# Side-chain swaps in a minibinder against GreA

The target is transcription elongation factor GreA from Arachnia propionica.

Target sequence: MSETHSETVWLTQEAHDALEAELNHLKTVGRPEVSARIASAREEGDLSENGGYHAAREEQGQMEGRIRQLEHLLRTAQVGEATGAPDEVTPGRIVTVAFDGDADDTDTFLLGSREILGTDSSVDHAVSPQSPLGAAVLGRRVGDDVSYEAPNGRTLTVRIIKVSS

Starting binder sequence: GERTYIILITAENAEEFYRKLRIYVLEAMDPEISKKVKRPALVFRGKTYSFKNLKQLVNFYLGFMEEFRAKREALRKNPNLEKEFRFRVR

In silico complex, binder last:
Amino acid sequence: MSETHSETVWLTQEAHDALEAELNHLKTVGRPEVSARIASAREEGDLSENGGYHAAREEQGQMEGRIRQLEHLLRTAQVGEATGAPDEVTPGRIVTVAFDGDADDTDTFLLGSREILGTDSSVDHAVSPQSPLGAAVLGRRVGDDVSYEAPNGRTLTVRIIKVSS
Amino acid sequence: GERTYIILITAENAEEFYRKLRIYVLEAMDPEISKKVKRPALVFRGKTYSFKNLKQLVNFYLGFMEEFRAKREALRKNPNLEKEFRFRVR
Repeated sequence: MSETHSETVWLTQEAHDALEAELNHLKTVGRPEVSARIASAREEGDLSENGGYHAAREEQGQMEGRIRQLEHLLRTAQVGEATGAPDEVTPGRIVTVAFDGDADDTDTFLLGSREILGTDSSVDHAVSPQSPLGAAVLGRRVGDDVSYEAPNGRTLTVRIIKVSS
Repeated sequence: GERTYIILITAENAEEFYRKLRIYVLEAMDPEISKKVKRPALVFRGKTYSFKNLKQLVNFYLGFMEEFRAKREALRKNPNLEKEFRFRVR
């Protein structure tokens, strides 16, 4: 088994199924429709002046880009339900930590990939489970003090304050 | 990959700046990003602050964190000092 060279992306089953449905729709409906419009535009003569042809070709390029993006994501993602205790830090959960245990110095993030942040998310950033902070909090529970090393060699400590899905 | 990791921060106060800086620093520590970060830079209010490497950026962030906490502690002891504290990036 070989992974492509990219971080592991975690998806809920729901997110995975939605992305897979989008990919299937693009491949079975979108691609044939755009191809047919390109073919029809070609039958009308001088392609350099055909606005319908150029618009269809641009749409084709954007769609093929999205298809490649989805294929990569679905090939490399791990799919799972939240597991473990409700207060346990697992991929896909929203985590609040307090730096040095300071309740006034907190950060709230999704433990996972940036690709799974939605527009409706209550958080504005993600921390990778492979990052120093992400790896350190993984598997820990609310109330735990957790340490990790920053790139400058300092040991940093956070306390896990809250975990939610 | 990218040779420069450029961070643009817009913030009206120290707390907002600190929170946004943290987000970018945490993102830069992602292994896929950190191996590509050669000369990070921060753009704030039209000025560019250059860092030699990720270590220096992290040192800057931790220094800012210490100053922010010290000021917040001082304000808790004497709230009338708020107008005397000035937000700036060094």

All structures and outcomes described here are computed predictions, and none has been confirmed by experiment.

## Contacts along the binder's helices

The first variant combines R22W and L26F in binder helix 1. R22 forms a salt bridge with target D105, hydrogen bonds to the T106 backbone and lies against F99 and D107, while L26 touches target L133. Computed binding drops sharply. The variant cannot be placed reliably on the target, so its contacts are unknown; the lost charge, the bulk of the rings or both may be responsible.

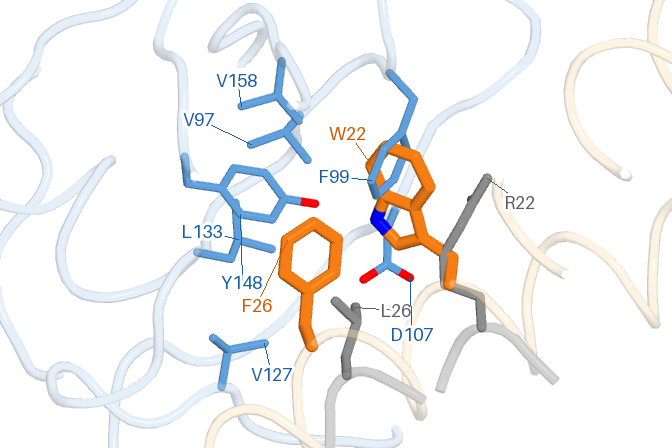
R22W and L26F overlaid on the earlier pose near target F99, D107, V127 and L133, with old side chains gray, new ones orange and target residues blue. In every panel, a dashed line is a polar contact in that particular model; some don't hold up in repeat predictions, and the text doesn't count them.

In helix 3, K55V replaces a lysine touching target N152, and R72Q replaces an arginine that pairs with target D102 and hydrogen bonds to the D104 backbone. Predicted affinity is lower than for the incumbent, still the starting design. V55 meets target P151 and N152, but Q72 makes no lasting contact, which suggests that this acidic target loop prefers a positive partner.

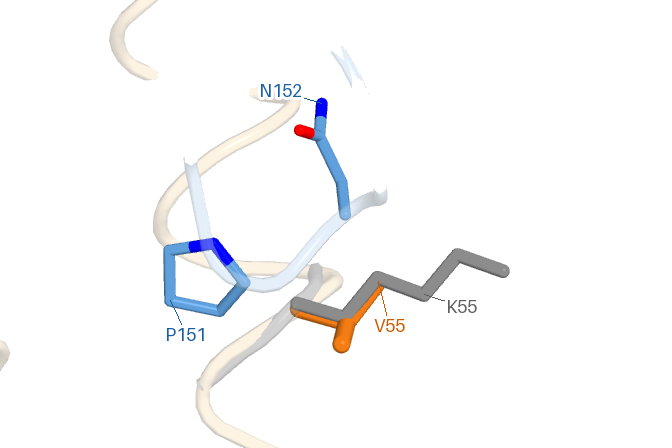
K55V beside target P151 and N152.

E32A and K35I remove two charges from helix 2, where E32 rests against target E7 and K35 has no stable partner. Computed binding is essentially unchanged. A32 only grazes target S128 and Q130, while binder D30 gains hydrogen bonds to target S128 and contact with S131. The original contact may be dispensable, or these gains may offset its loss.

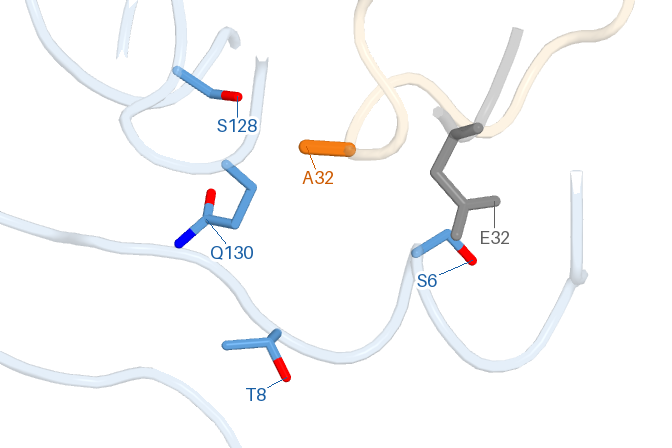
E32A near target S6, T8, S128 and Q130, with the old binder overlaid on the new pose.

The next variant carries L54I and R69Y in helix 3. L54 touches target P151; R69 forms salt bridges with target D100 and D105 and hydrogen bonds to the F99 backbone. The pair is predicted to diminish binding. I54 keeps the proline contact, whereas Y69 reaches only target D105, with a hydrogen bond. A neutral ring is probably a poor substitute for a charge shared between two carboxylates.

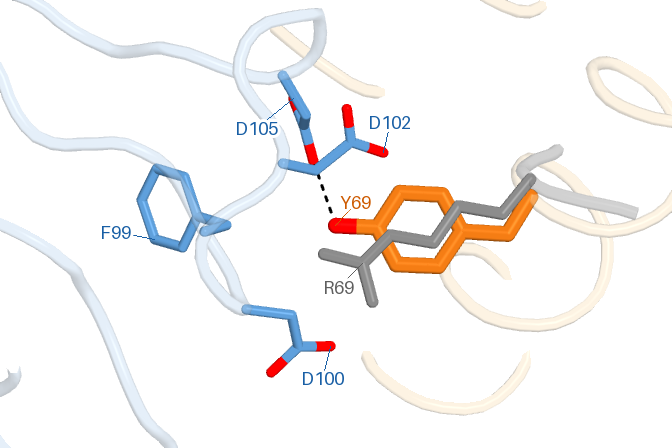
R69Y with target F99, D100, D102 and D105.

L26I reshapes the side chain facing target L133, and K35R alters a position with no steady contact. Predicted affinity stays about level. I26 still meets target L133, R35 remains unengaged, and binder M29 adds contacts with target P132 and A150. Position 26 appears to accept another aliphatic residue of the same size.

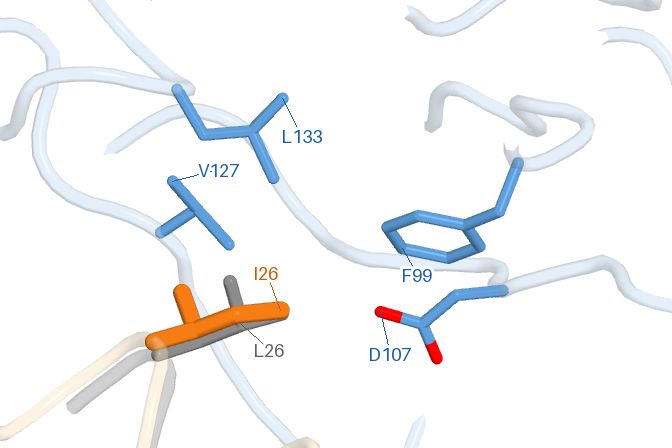
L26I among target F99, D107, V127 and L133.

In helix 1, Y18K replaces a tyrosine hydrogen bonded to target D105, and Y24L replaces one without a regular partner. Computed binding hardly moves. K18 forms a salt bridge with target D105, although binder R22, R69 and R72 lose their hydrogen bonds to the target backbone. Either a hydroxyl or a positive charge seems workable at position 18.

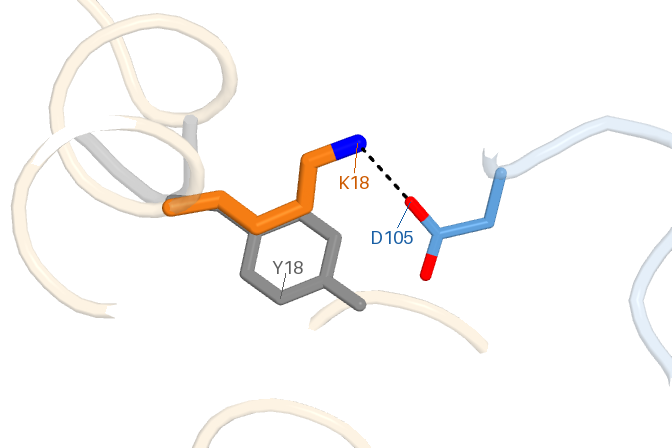
Y18K beside target D105.

I23R and M29W enlarge two helix 1 residues that touch target H125 and P151, respectively. Computed binding goes down. R23 nevertheless adds a salt bridge with target D124, and W29 spreads across target Y148, A150, P151 and L156. These added contacts do not explain the outcome, and neither swap can be singled out.

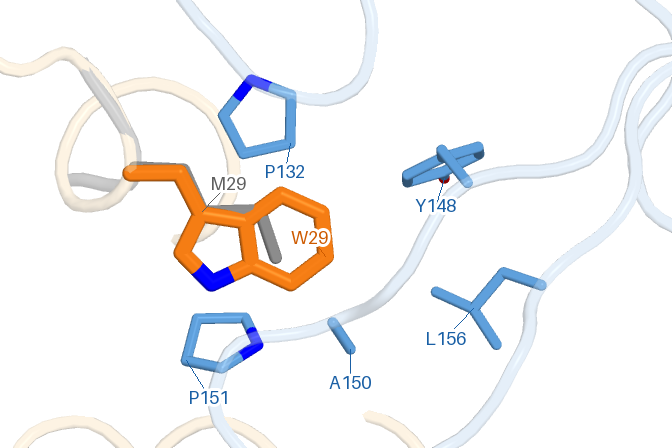
M29W with target P132, Y148, A150, P151 and L156.

## The helix 2 edge and outlying positions

P31E and E32M change neighbors in helix 2, where P31 lies against target Q130 and S131 and E32 against target E7. The variant has lower predicted affinity. Neither new side chain holds on to the target. Because E32 was replaced earlier without a net cost, losing the rigid proline is the likelier cause, though methionine may also contribute.

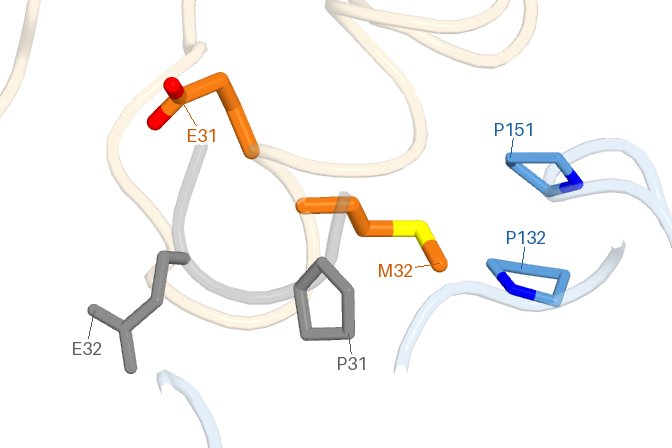
P31E and E32M near target P132 and P151, with the old binder overlaid on the new pose.

E12K reverses a charge in helix 1 and L81E adds one in a binder loop; neither original residue is in steady contact with the target. Predicted binding is about the same, and the starting design remains the incumbent. The new residues also lack partners, which probably accounts for the neutral result.

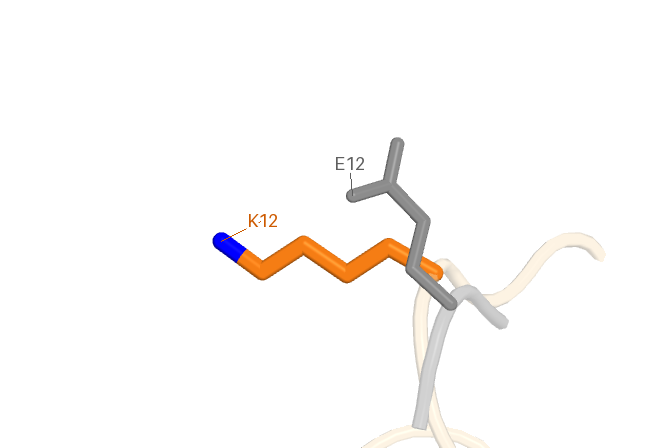
E12K, with no target residue close enough to be drawn.

## The faces of helices 1 and 3

K55P and Y61S alter helix 3, where K55 touches target N152 and Y61 just brushes target F99. Together they are predicted to diminish binding greatly. P55 keeps its contact and S61 has none, but the binder shifts, separating its L26, M29 and L62 from target L133, P151 and L156. Proline may distort the helix, or the small serine may leave it poorly supported.

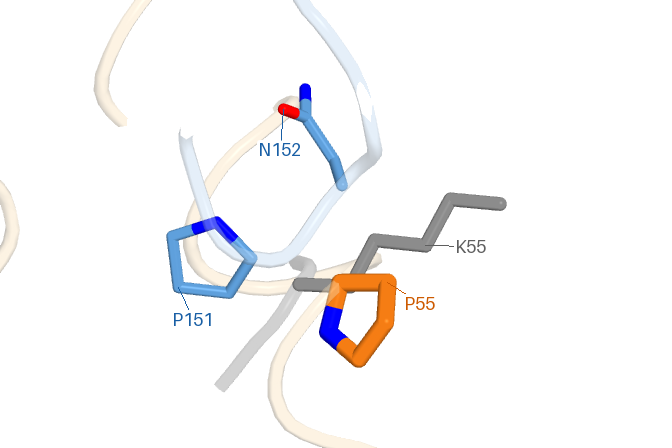
K55P beside target P151 and N152.

L26F and R69Y now appear together, replacing the leucine against target L133 and the arginine bridging target D100 and D105. Predicted affinity is far lower. No dependable bound arrangement emerges. The same happened in the other L26F variant, whereas R69Y with L54I stayed docked, so phenylalanine may fit poorly at position 26, although it is never tested alone.

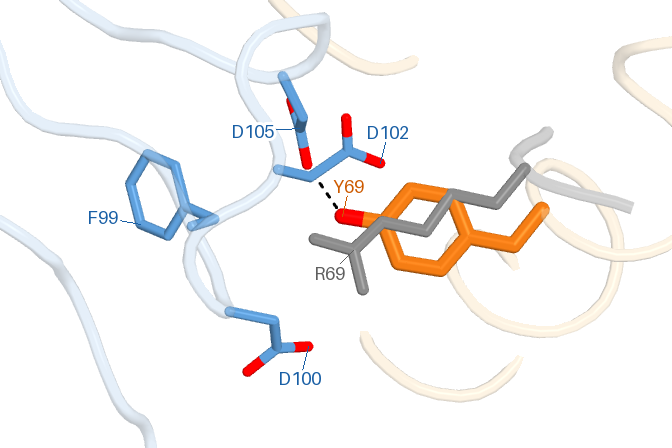
R69Y near target F99, D100, D102 and D105.

N13E and E27R change charges on helix 1. N13 has no stable target contact, and E27 forms a salt bridge with target R114. Computed binding goes up, and this variant becomes the incumbent. E13 stays unengaged, while R27 lies against target R114 despite their like charges, so the direct contacts do not explain the gain. Binder M29 adds contacts with target P132 and A150, but these also appeared in neutral variants.

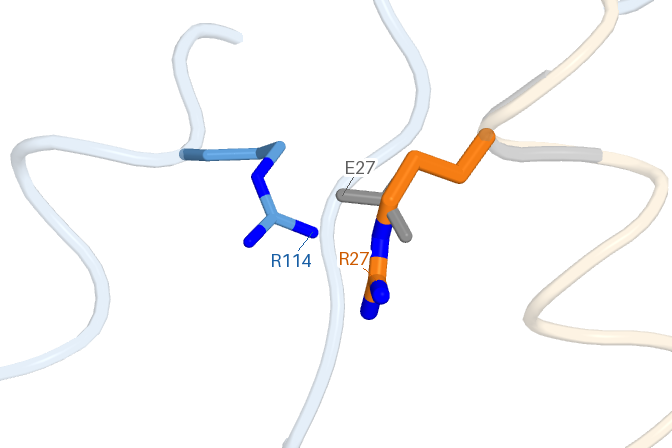
E27R beside target R114.

On this background, L26K and L54N put polar side chains in place of the leucines touching target L133 and P151. Computed binding falls steeply. K26 still touches target L133, pairs with D107 and hydrogen bonds to H125, but N54 loses contact, and binder R19 gives up a salt bridge with target D124. The new polar bonds probably cannot repay the loss of nonpolar packing and the cost of taking lysine out of water.

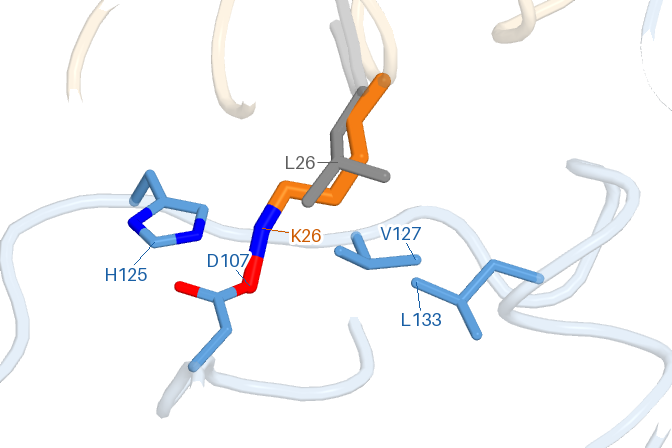
L26K among target D107, H125, V127 and L133.

## Helix 1 and its junction with helix 2

M29E replaces a methionine that, in the incumbent, touches target P132, Y148, A150 and P151. It comes with I33Y, at a helix 2 position lacking a steady partner. The pair is predicted to boost binding and is carried forward. E29 keeps only target P151, Y33 makes no lasting contact, and binder D30 settles against target S128, while binder R69 and R72 lose salt bridges with target D102. The contacts offer no clear explanation; an effect on the shape of the helix junction is possible.

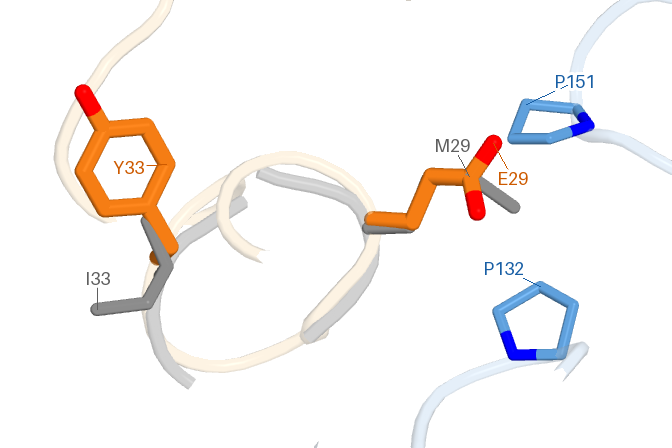
M29E and I33Y near target P132 and P151, with the old binder overlaid on the new pose.

I6T changes a binder strand residue with no regular target contact, and R19K shortens a helix 1 side chain that forms salt bridges with target D107 and D124. Predicted affinity is much the same, so the incumbent stays. Neither T6 nor K19 engages the target steadily, suggesting that these salt bridges are dispensable, at least while a positive charge remains.

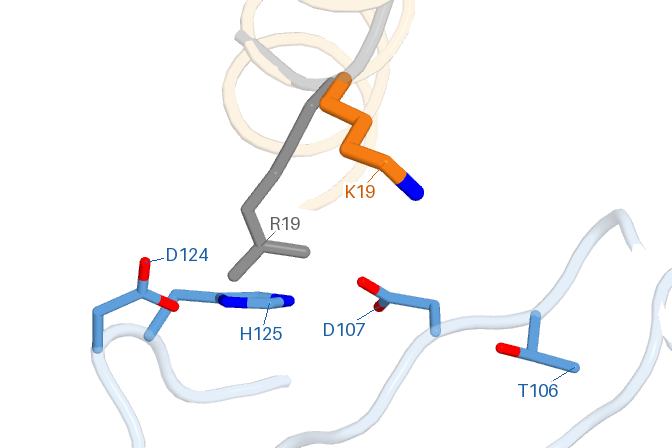
R19K with target T106, D107, D124 and H125.

R19N and R72L neutralize two arginines, the first paired with target D107 and D124, the second hydrogen bonded to the backbone of target D104. Computed binding is much weaker. The complex is too uncertain for new contacts to be assigned. Losing positive charge opposite an acidic surface is a plausible cause, consistent with the R72Q and R19K variants, but the share of each swap is unknown.

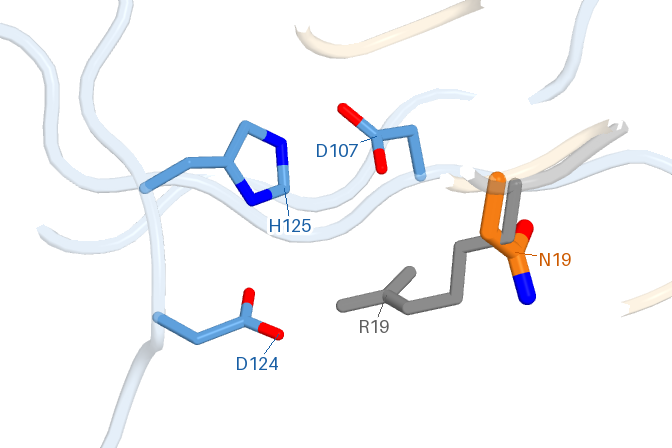
R19N overlaid on the earlier pose near target D107, D124 and H125.

## The interface as a whole

The best design overall carries N13E, E27R, M29E and I33Y, and its predicted affinity is higher than that of the starting design.

Final binder sequence: GERTYIILITAEEAEEFYRKLRIYVLRAEDPEYSKKVKRPALVFRGKTYSFKNLKQLVNFYLGFMEEFRAKREALRKNPNLEKEFRFRVR

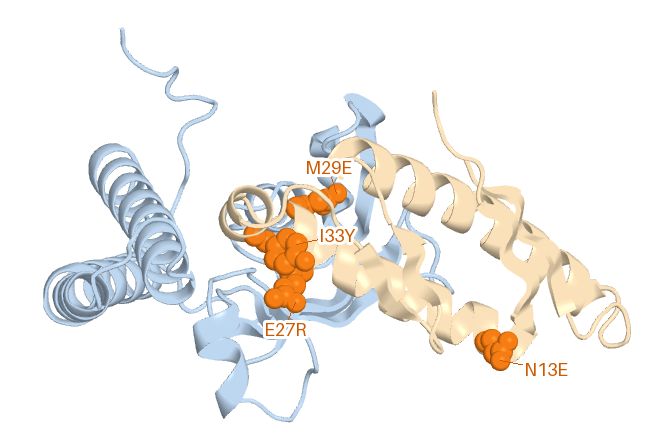
The final complex, with the target pale blue, the binder pale orange and the side chains of N13E, E27R, M29E and I33Y as orange spheres.

The predictions favor a binder that meets the target's acidic stretch from D100 to D107 with positive side chains, notably R22, R69 and R72, with R76 alongside. Lysine appears acceptable at binder positions 18 and 19. Aliphatic residues suit the nonpolar contacts: leucine or isoleucine at 26 against target L133, L54 and V58 against target P151, and L62 against target L156.

At the edge, the predictions favor keeping binder P31 and adopting E13 with R27 and E29 with Y33, each supported only as a pair and without a clear mechanism. They argue against stripping arginines from the face opposite the acidic stretch, phenylalanine at 26, polar residues at 26 and 54 together, R23 with W29, and P55 with S61. Extra contacts or salt bridges alone are an unreliable guide to better predicted binding on this target.